Substitutions in a nanobody directed against a bacterial DUF1330 protein

A lone tyrosine, carried on a helix, was the only aromatic residue in the site examined on the target, a bacterial DUF1330 domain-containing protein. The rest of the site mixed aliphatic, polar and acidic residues across helices, strands and loops.

Target sequence: MTAYLIVNYDVDNPELYGEYQQGAGPALKIGTDCKLLVLDGDSTQVEGEGAGKQTVVLEFESMEKAKEIYESGEYQAVVGKRHDATSKHFAVLVNGFG

Starting nanobody: QVQLQESGGGLVQPGGSLRLSCAASGFTIERLILYWVRQAPEKGLEWVSTILGPRGTKYYKDSVKGRFTVSRDNAKNTLYLQMNSLKPEDAAQYYCATFGYGLGAKEYRGQGTQVTVSS

Structure prediction before any mutation:
């Protein structure tokens, strides 16, 4: 069953965010172990409050694979840079229909 | 297969302008994160600007905001950096770069183009 990592935030510190990106792409194995479906820096909030402007959606072949990659030592070594560079952020793993 | 080739550097006076180009081959730039970095003598690589995603969202280092404009031409598969109001502190070797989204786990960076600012 496919799974998705959905991340949303504002980028407050673009330089530190760029450092995160340099490490995160390889660490998340985008292009080999997951597919980049959404990369939108101008997201539209249609309800509620607090959504950031940048949305990223990654598709994994399974929830197990998504957790393995997210919890990997390589990704965890760089994720703090994203936290420090962004605000309004959330990250969720979700099951797809398959 | 992935190659990036920068051009457009040169010598300008303070306050002058240059337009850097980065021609990409082996991948389509529209879907990837592309960025400019620079390196002055005896300094590490310094991030300058990023353009990302299908909408071309742009980010800039604070010291260049308002003076530099990043852009791309998807039909020519080329990234640009328009540099206006150049200052001596902007002198550096400029590189365009992308990393491994869809290209494996490796950063790709060109050979660079030299920008020199002198009075």
């Amino acid at each position: 069953m496919t799974a998705y990592l959905i991340v949303n935030y504002d980028v407050d510190n673009p330089e530190l965010y760029g450092e995160y990106q340099q490490g995160a792409g390889p660490a998340l194995k985008i292009g080999t172990d997951c597919k980049l479906l959404v990369l939108d820096g101008d997201s539209t909030q249609v309800e509620g409050e607090g959504a950031g402007k940048q949305t990223v959606v990654l598709e994994f072949e399974s929830m197990e694979k998504a957790k393995e990659i997210y919890e990997s030592g390589e990704y965890q070594a760089v994720v703090g840079k994203r936290h420090d560079a962004t605000s309004k952020h959330f990250a969720v793993l979700v099951n797809g229909f398959g | 297969q992935v190659q990036l080739q920068e051009s457009g550097g040169g010598l300008v006076q303070p306050g002058g302008s240059l337009r850097l180009s980065c021609a990409a081959s082996g991948f389509t730039i529209e879907r990837l994160i592309l960025y400019w970095v620079r390196q002055a003598p005896e300094k590490g690589l310094e991030w300058v600007s990023t353009i990302l995603g299908p909408r071309g969202t742009k980010y800039y280092k604070d010291s260049v905001k308002g003076r530099f404009t990043v852009s791309r031409d998807n039909a020519k598969n080329t990234l640009y950096l328009q540099m206006n109001s150049l200052k001596p502190e902007d002198a550096a070797q400029y590189y365009c770069a992308t990393f491994g989204y869809g290209l494996g786990a490796k950063e790709y960076r060109g050979q660079g183009t030299q920008v020199t600012v002198s009075s």

All structures and binding effects described here were computed, and experiments might show otherwise. Residues were numbered sequentially along each chain, without an antibody numbering scheme. Every substitution was made in the binder, and each variant was compared with the baseline, the best design up to that point.

1. R55K/Y101F altered CDR2 and CDR3 of the starting design, whose own contacts were unknown because it could not be placed reliably on the target. Modelled in the complex, the variant seemed about the same as a binder, and it was not kept. K55 formed a salt bridge with target D40 and a hydrogen bond to the backbone of D42, while F101 grazed target I30 and G31. The conserved charge and ring may explain the similarity.

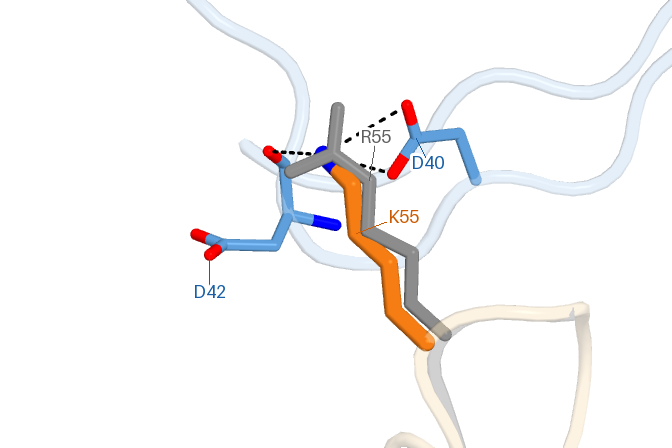
R55K beside target D40 and D42, with the old side chain in gray, the new one in orange and target residues in blue. Throughout, dashed lines are the polar contacts of just the one model drawn; the text follows the consensus of the predictions, so the two can differ.

2. G102K placed a positive charge at a CDR3 glycine with no established contacts. Introducing it produced no appreciable shift in predicted binding, and the baseline stood. The pose remained uncertain, so no role could be assigned to the lysine.

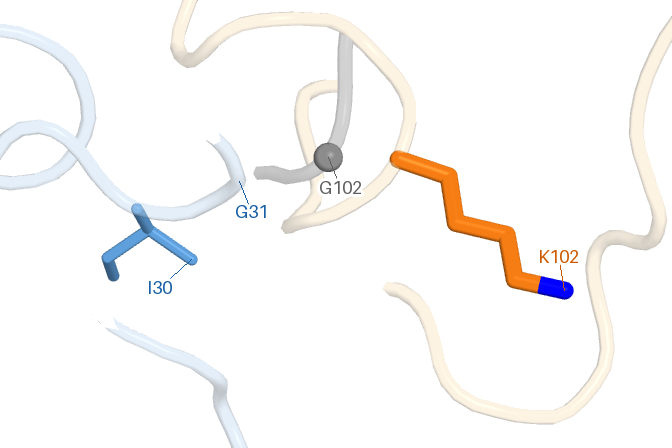
G102K near target I30 and G31.

3. L52N exchanged a CDR2 leucine, its partners likewise unknown, for a polar residue of similar size. Under this substitution, computed affinity went down. No dependable pose emerged, although the decline suggested a use for hydrophobic surface here.

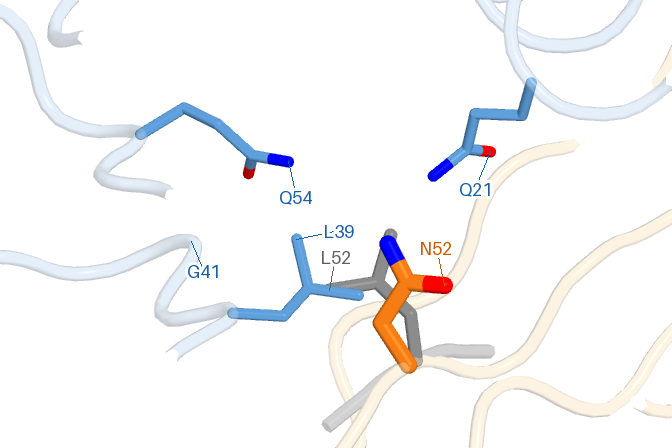
L52N with target Q21, L39, G41 and Q54.

4. R31L/Y59G removed a charge from CDR1 and a ring from CDR2, neither with assigned contacts. Binding was expected to decrease relative to the baseline. The variant could not be positioned with confidence, and the cost could not be divided between the substitutions.

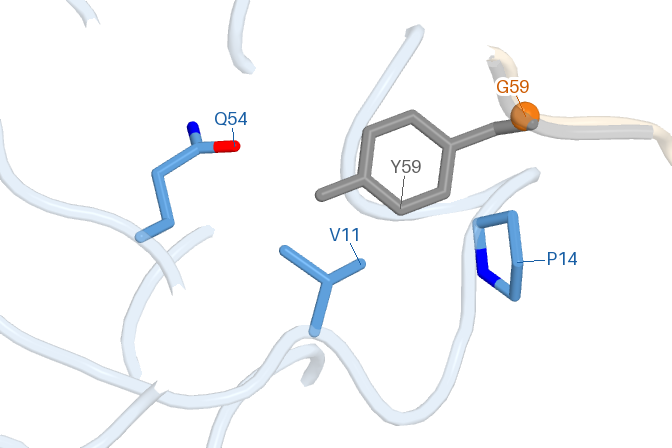
Y59G with target V11, P14 and Q54.

5. G102E returned to the CDR3 glycine, still without known partners, and introduced a negative charge. In the model, it appeared to leave the nanobody better at binding, and it was carried forward. The complex now had a defined pose, yet E102 made no lasting target contact, so its contacts did not explain the gain. Since lysine had been neutral, charge may have mattered more than the loss of glycine's flexibility.

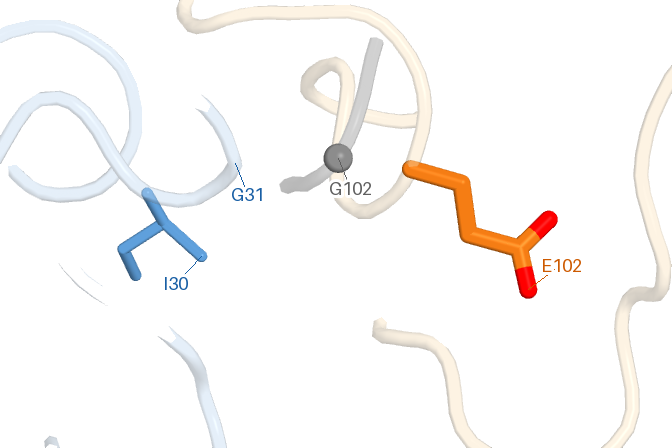
G102E near target I30 and G31.

6. L52Y/R55G changed a leucine that rested against target L39 and Q54, and an arginine that lay against target D40 and D42, forming a salt bridge with D40. Predicted affinity was greatly diminished versus the baseline. The pose became uncertain, plausibly through loss of the arginine's interactions, although the two effects were not separated.

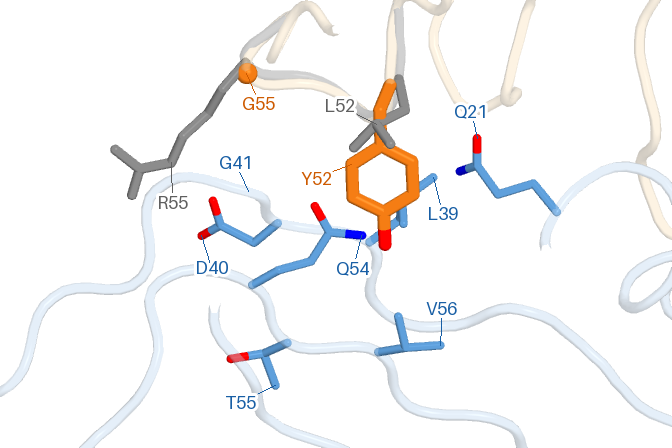
L52Y/R55G laid onto the earlier design's pose, with target residues including L39, D40 and Q54.

7. P54L/A105Y replaced a CDR2 proline that only brushed target L39 and a CDR3 alanine that sat against target P26 and K29. The modelled variant was seemingly a weaker binder. It lacked a reliable pose; tyrosine may have crowded the target, or removing proline may have loosened CDR2.

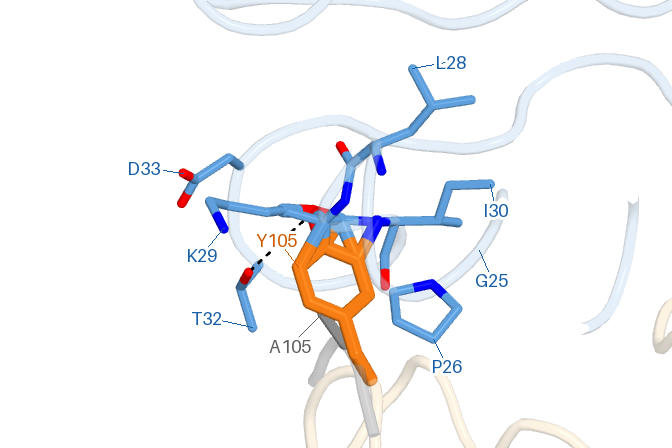
A105Y among target residues including G25, P26, K29 and I30.

8. G53F/T57S altered a glycine in marginal contact with target L39 and a threonine that lay against target G41, hydrogen bonding to its backbone and to D42. Introducing the pair brought a decline in predicted binding. New contacts could not be assigned. Either the added ring or the loss of threonine's methyl group could have disturbed the loop's fit.

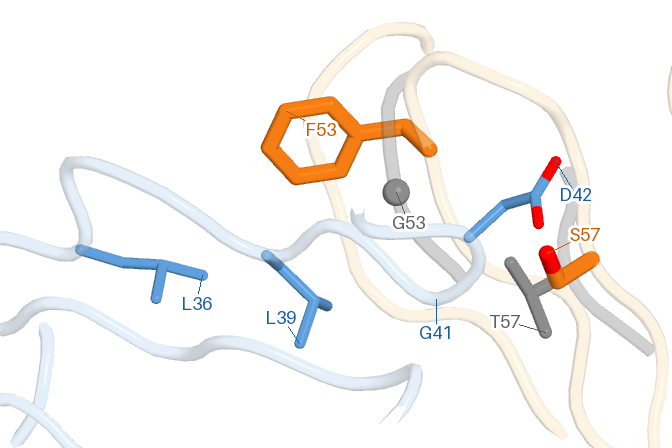
G53F/T57S with target L36, L39, G41 and D42.

9. L52A shortened the leucine that met target L39 and Q54. Under this substitution, modelled affinity fell. No convincing pose remained, and the result, like that of L52N, suggested that this patch needed a substantial nonpolar partner.

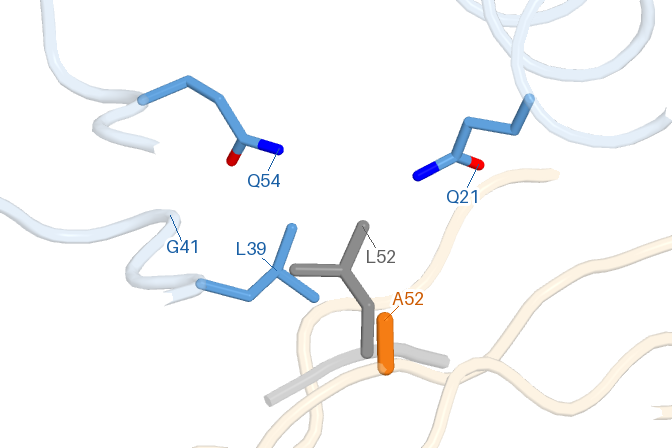
L52A with target Q21, L39, G41 and Q54.

10. L52V/R55K made conservative changes to the residues facing target L39 and Q54 and target D40 and D42, respectively. Binding was expected to weaken relative to the baseline. The variant's placement was unresolved. Because R55K had been tolerated in trial 1, valine's shorter reach was the likelier cause, though the backgrounds differed.

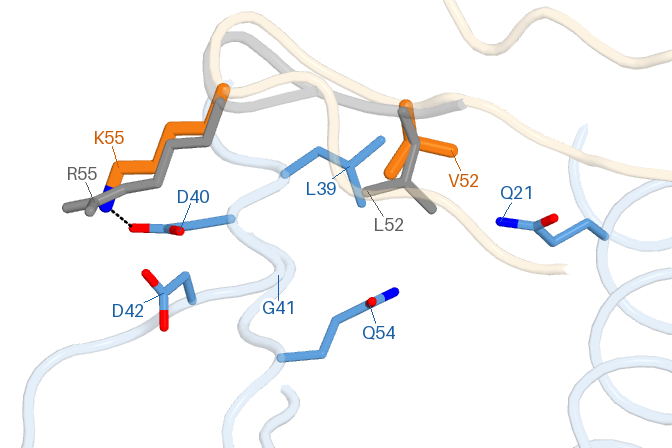
L52V/R55K with target residues including L39, D40, D42 and Q54.

11. I33W/L52Y enlarged a CDR1 isoleucine touching target Q21 and L39, together with the leucine touching target L39 and Q54. In the model, the nanobody appeared little better or worse at binding, and the baseline was retained. W33 met target G25, I30 and L39, while Y52 kept the leucine's partners and added a hydrogen bond to Q54. Binder Y59 also reached target Y17. These gains may have been offset by lost packing at binder R55 and A105, and by binder D62 approaching the like-charged target E15.

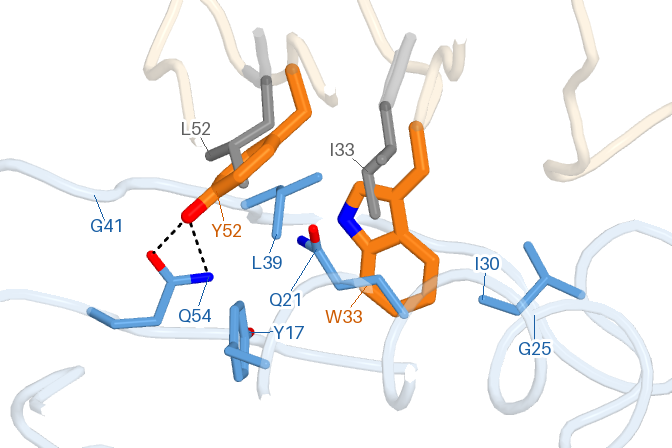
I33W/L52Y with target residues including Y17, G25, I30, L39 and Q54.

12. L52Y/L103E combined the same replacement opposite target L39 and Q54 with a change to a CDR3 leucine that had no persistent target contact. Predicted affinity was greatly improved, and both substitutions entered the baseline. Y52 again preserved the packing and hydrogen bonded to target Q54, whereas E103 found no stable partner. Binder P54 gained packing against target D40, and binder Y101 against target Q21, as binder R55 and F99 lost some. A ring bearing a hydroxyl plausibly suited the leucine and glutamine opposite, but tyrosine's mixed results in other pairings prevented crediting it alone.

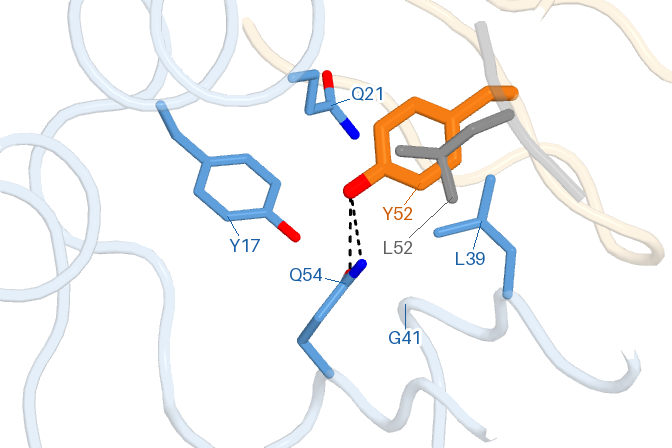
L52Y with target Y17, Q21, L39, G41 and Q54.

13. T57S/E107Y changed the threonine bonded to target G41 and D42 and a CDR3 glutamate that skimmed target Q22. Modelled with the target, the variant seemed a far weaker binder. Neither new residue held a contact. Although binder Y35 and A105 gained interactions, I33, Y52 and P54 lost their packing against target Q21, L39 and D40, respectively. The interface had apparently shifted, perhaps because serine anchored CDR2 less well.

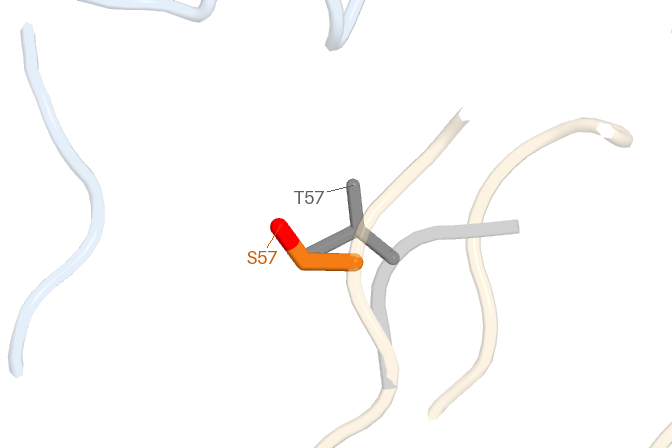
T57S, with the old binder laid onto the new pose and no target residue close enough to draw.

14. R55K/T57R altered two residues at the target's acidic stretch: R55 paired with target D40 and bonded to the D42 backbone, while T57 held target G41 and D42. Introducing them gave a large decline in computed binding. K55 kept only packing against D42. R57 traded threonine's hydrogen bonds for a salt bridge with D42 but came close to target K53. That repulsion and the lost bonds probably outweighed the new charge pairing.

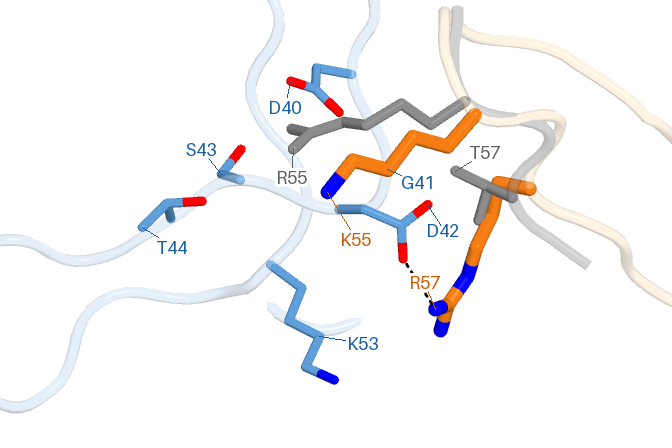
R55K/T57R with target residues including D40, G41, D42 and K53.

15. Y35H/T57L replaced a CDR1 tyrosine hydrogen bonded to target Q22 and the threonine bonded to target G41 and D42. Under this pair, predicted affinity dropped sharply. No trustworthy pose was obtained. Leucine's side chain cannot hydrogen bond and histidine is shorter than tyrosine, so both attachments may have failed.

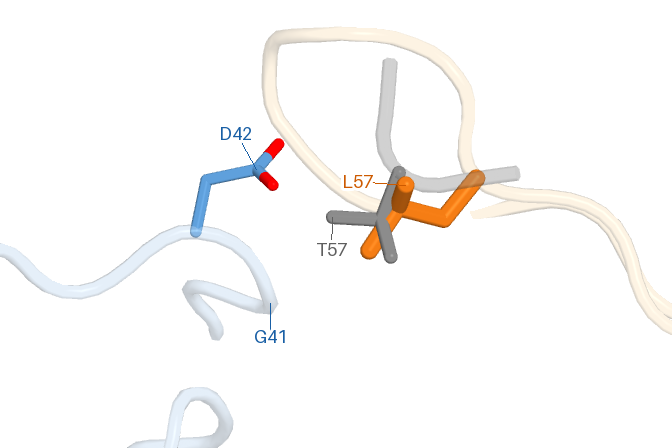
T57L beside target G41 and D42.

16. R55E/F99I reversed the charge facing target D40 and D42 and replaced a CDR3 phenylalanine resting on target Q21 and Q22. Binding was expected to fall far below the baseline. The geometry was uncertain, but repulsion between glutamate and the aspartates offered a likely explanation.

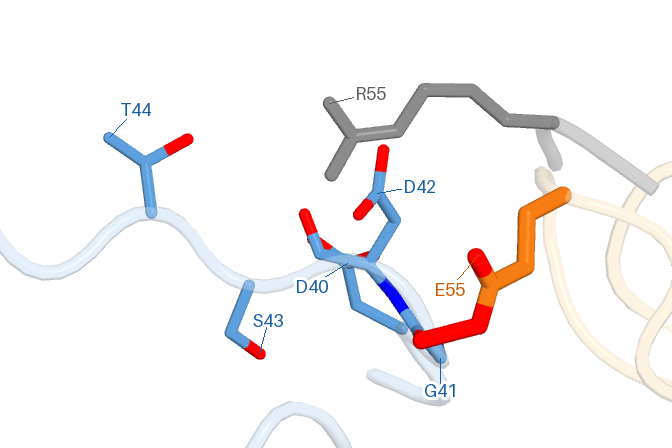
R55E beside target residues D40 through T44.

17. Y52N/Y59W changed the tyrosine engaging target L39 and Q54 and another lying against target V11 and P14. In the model, the pair appeared to leave the nanobody much worse at binding. Its contacts could not be determined. Asparagine had already fared poorly at position 52, although the larger ring at 59 may also have contributed.

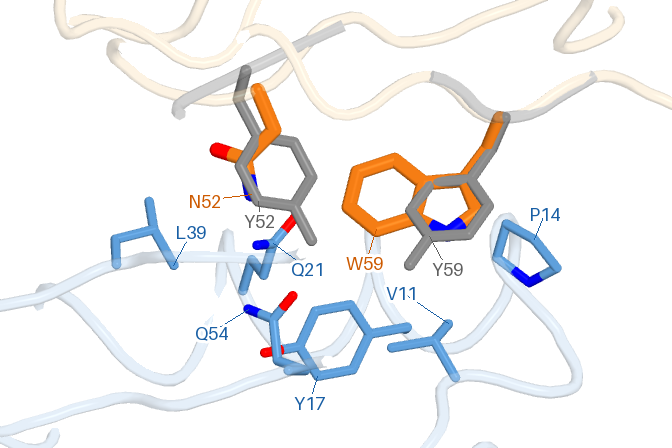
Y52N/Y59W laid onto the earlier design's pose, with target residues including V11, P14, L39 and Q54.

18. R31K/R55G replaced one arginine that scarcely reached target L36 and another that engaged target D40 and D42. Computed affinity was severely diminished versus the baseline. The variant had no settled pose. As in trial 6, removal of the side chain at 55 was the probable, though not isolated, cause.

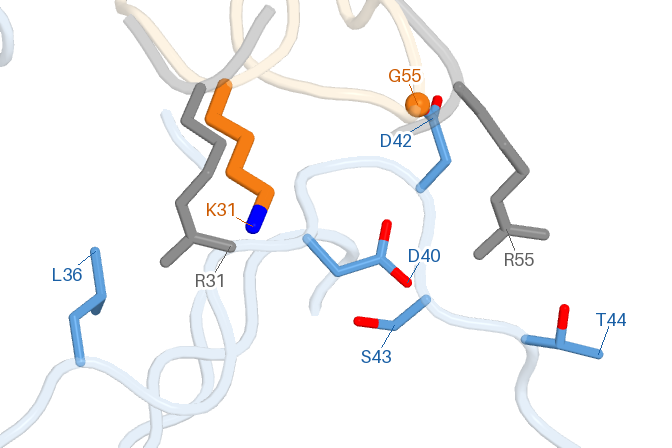
R31K/R55G laid onto the earlier design's pose, with target residues including L36, D40 and D42.

19. L32N/F99I altered a CDR1 leucine without a regular target partner and the phenylalanine on target Q21 and Q22. The modelled variant was seemingly a stronger binder, and both substitutions were kept. I99 retained both glutamine contacts, and N32 made no lasting contact. Elsewhere, binder K61 formed a salt bridge with target E15, G104 made a backbone hydrogen bond with target G31, and A105 met target G25, while Y101 left target Q21 and G25. This rearrangement may have produced the gain, which also pointed to R55E as the main liability in trial 16.

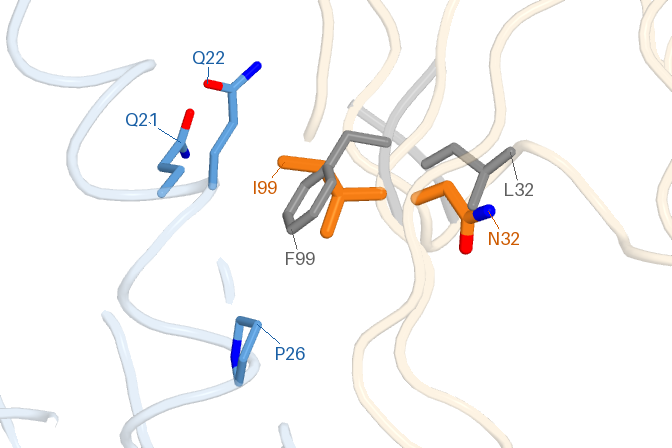
L32N/F99I with target Q21, Q22 and P26.

The best design overall was that of trial 19, which carried L32N/L52Y/F99I/G102E/L103E. It had a confidently modelled interface and was predicted to bind far better than the starting nanobody.

Final sequence: QVQLQESGGGLVQPGGSLRLSCAASGFTIERNILYWVRQAPEKGLEWVSTIYGPRGTKYYKDSVKGRFTVSRDNAKNTLYLQMNSLKPEDAAQYYCATIGYEEGAKEYRGQGTQVTVSS

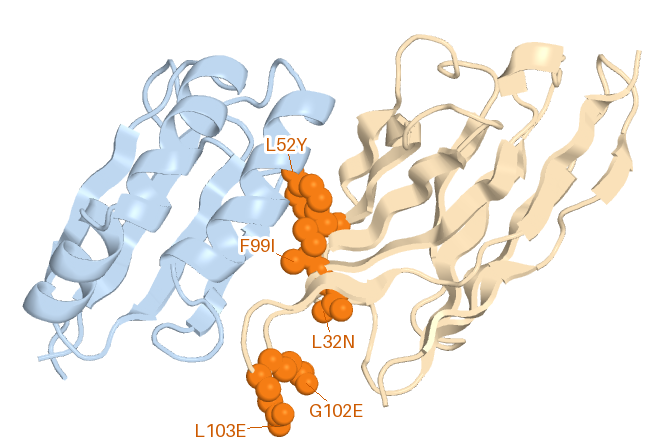
The final complex, with the target in pale blue, the binder in pale orange and side chains differing from the start as orange spheres.

Taken together, the predictions favored a binder whose CDR2 fitted target L39, Q54 and the acidic stretch from D40 to D42. Binder position 52 called for a large side chain with nonpolar surface, either leucine or, in the best designs, a tyrosine that also bonded to Q54. Position 55 appeared to suit a positive residue, preferably arginine, although its final contact was a hydrogen bond to the target's D42 backbone. Position 57 appeared to suit threonine, which is small and able to hydrogen bond. The evidence for these last two came only from paired substitutions.

Around this core, binder I33 and I99 supplied aliphatic packing at target Q21, while binder Y35 and E107 hydrogen bonded to target Q22. The binder's aromatic W47 and Y59 covered target P14, and its K61 paired with target E15. In CDR3, Y101 lay against target I30 and L36, and the small G104 and A105 bonded to the target backbone. The favored designs also carried glutamates at 102 and 103 and asparagine at 32, for reasons their contacts did not reveal. The predictions disfavored alanine or asparagine at 52, as well as pairs that put glycine or glutamate at 55, replaced T57 or Y59, or added bulk at 53 or 105.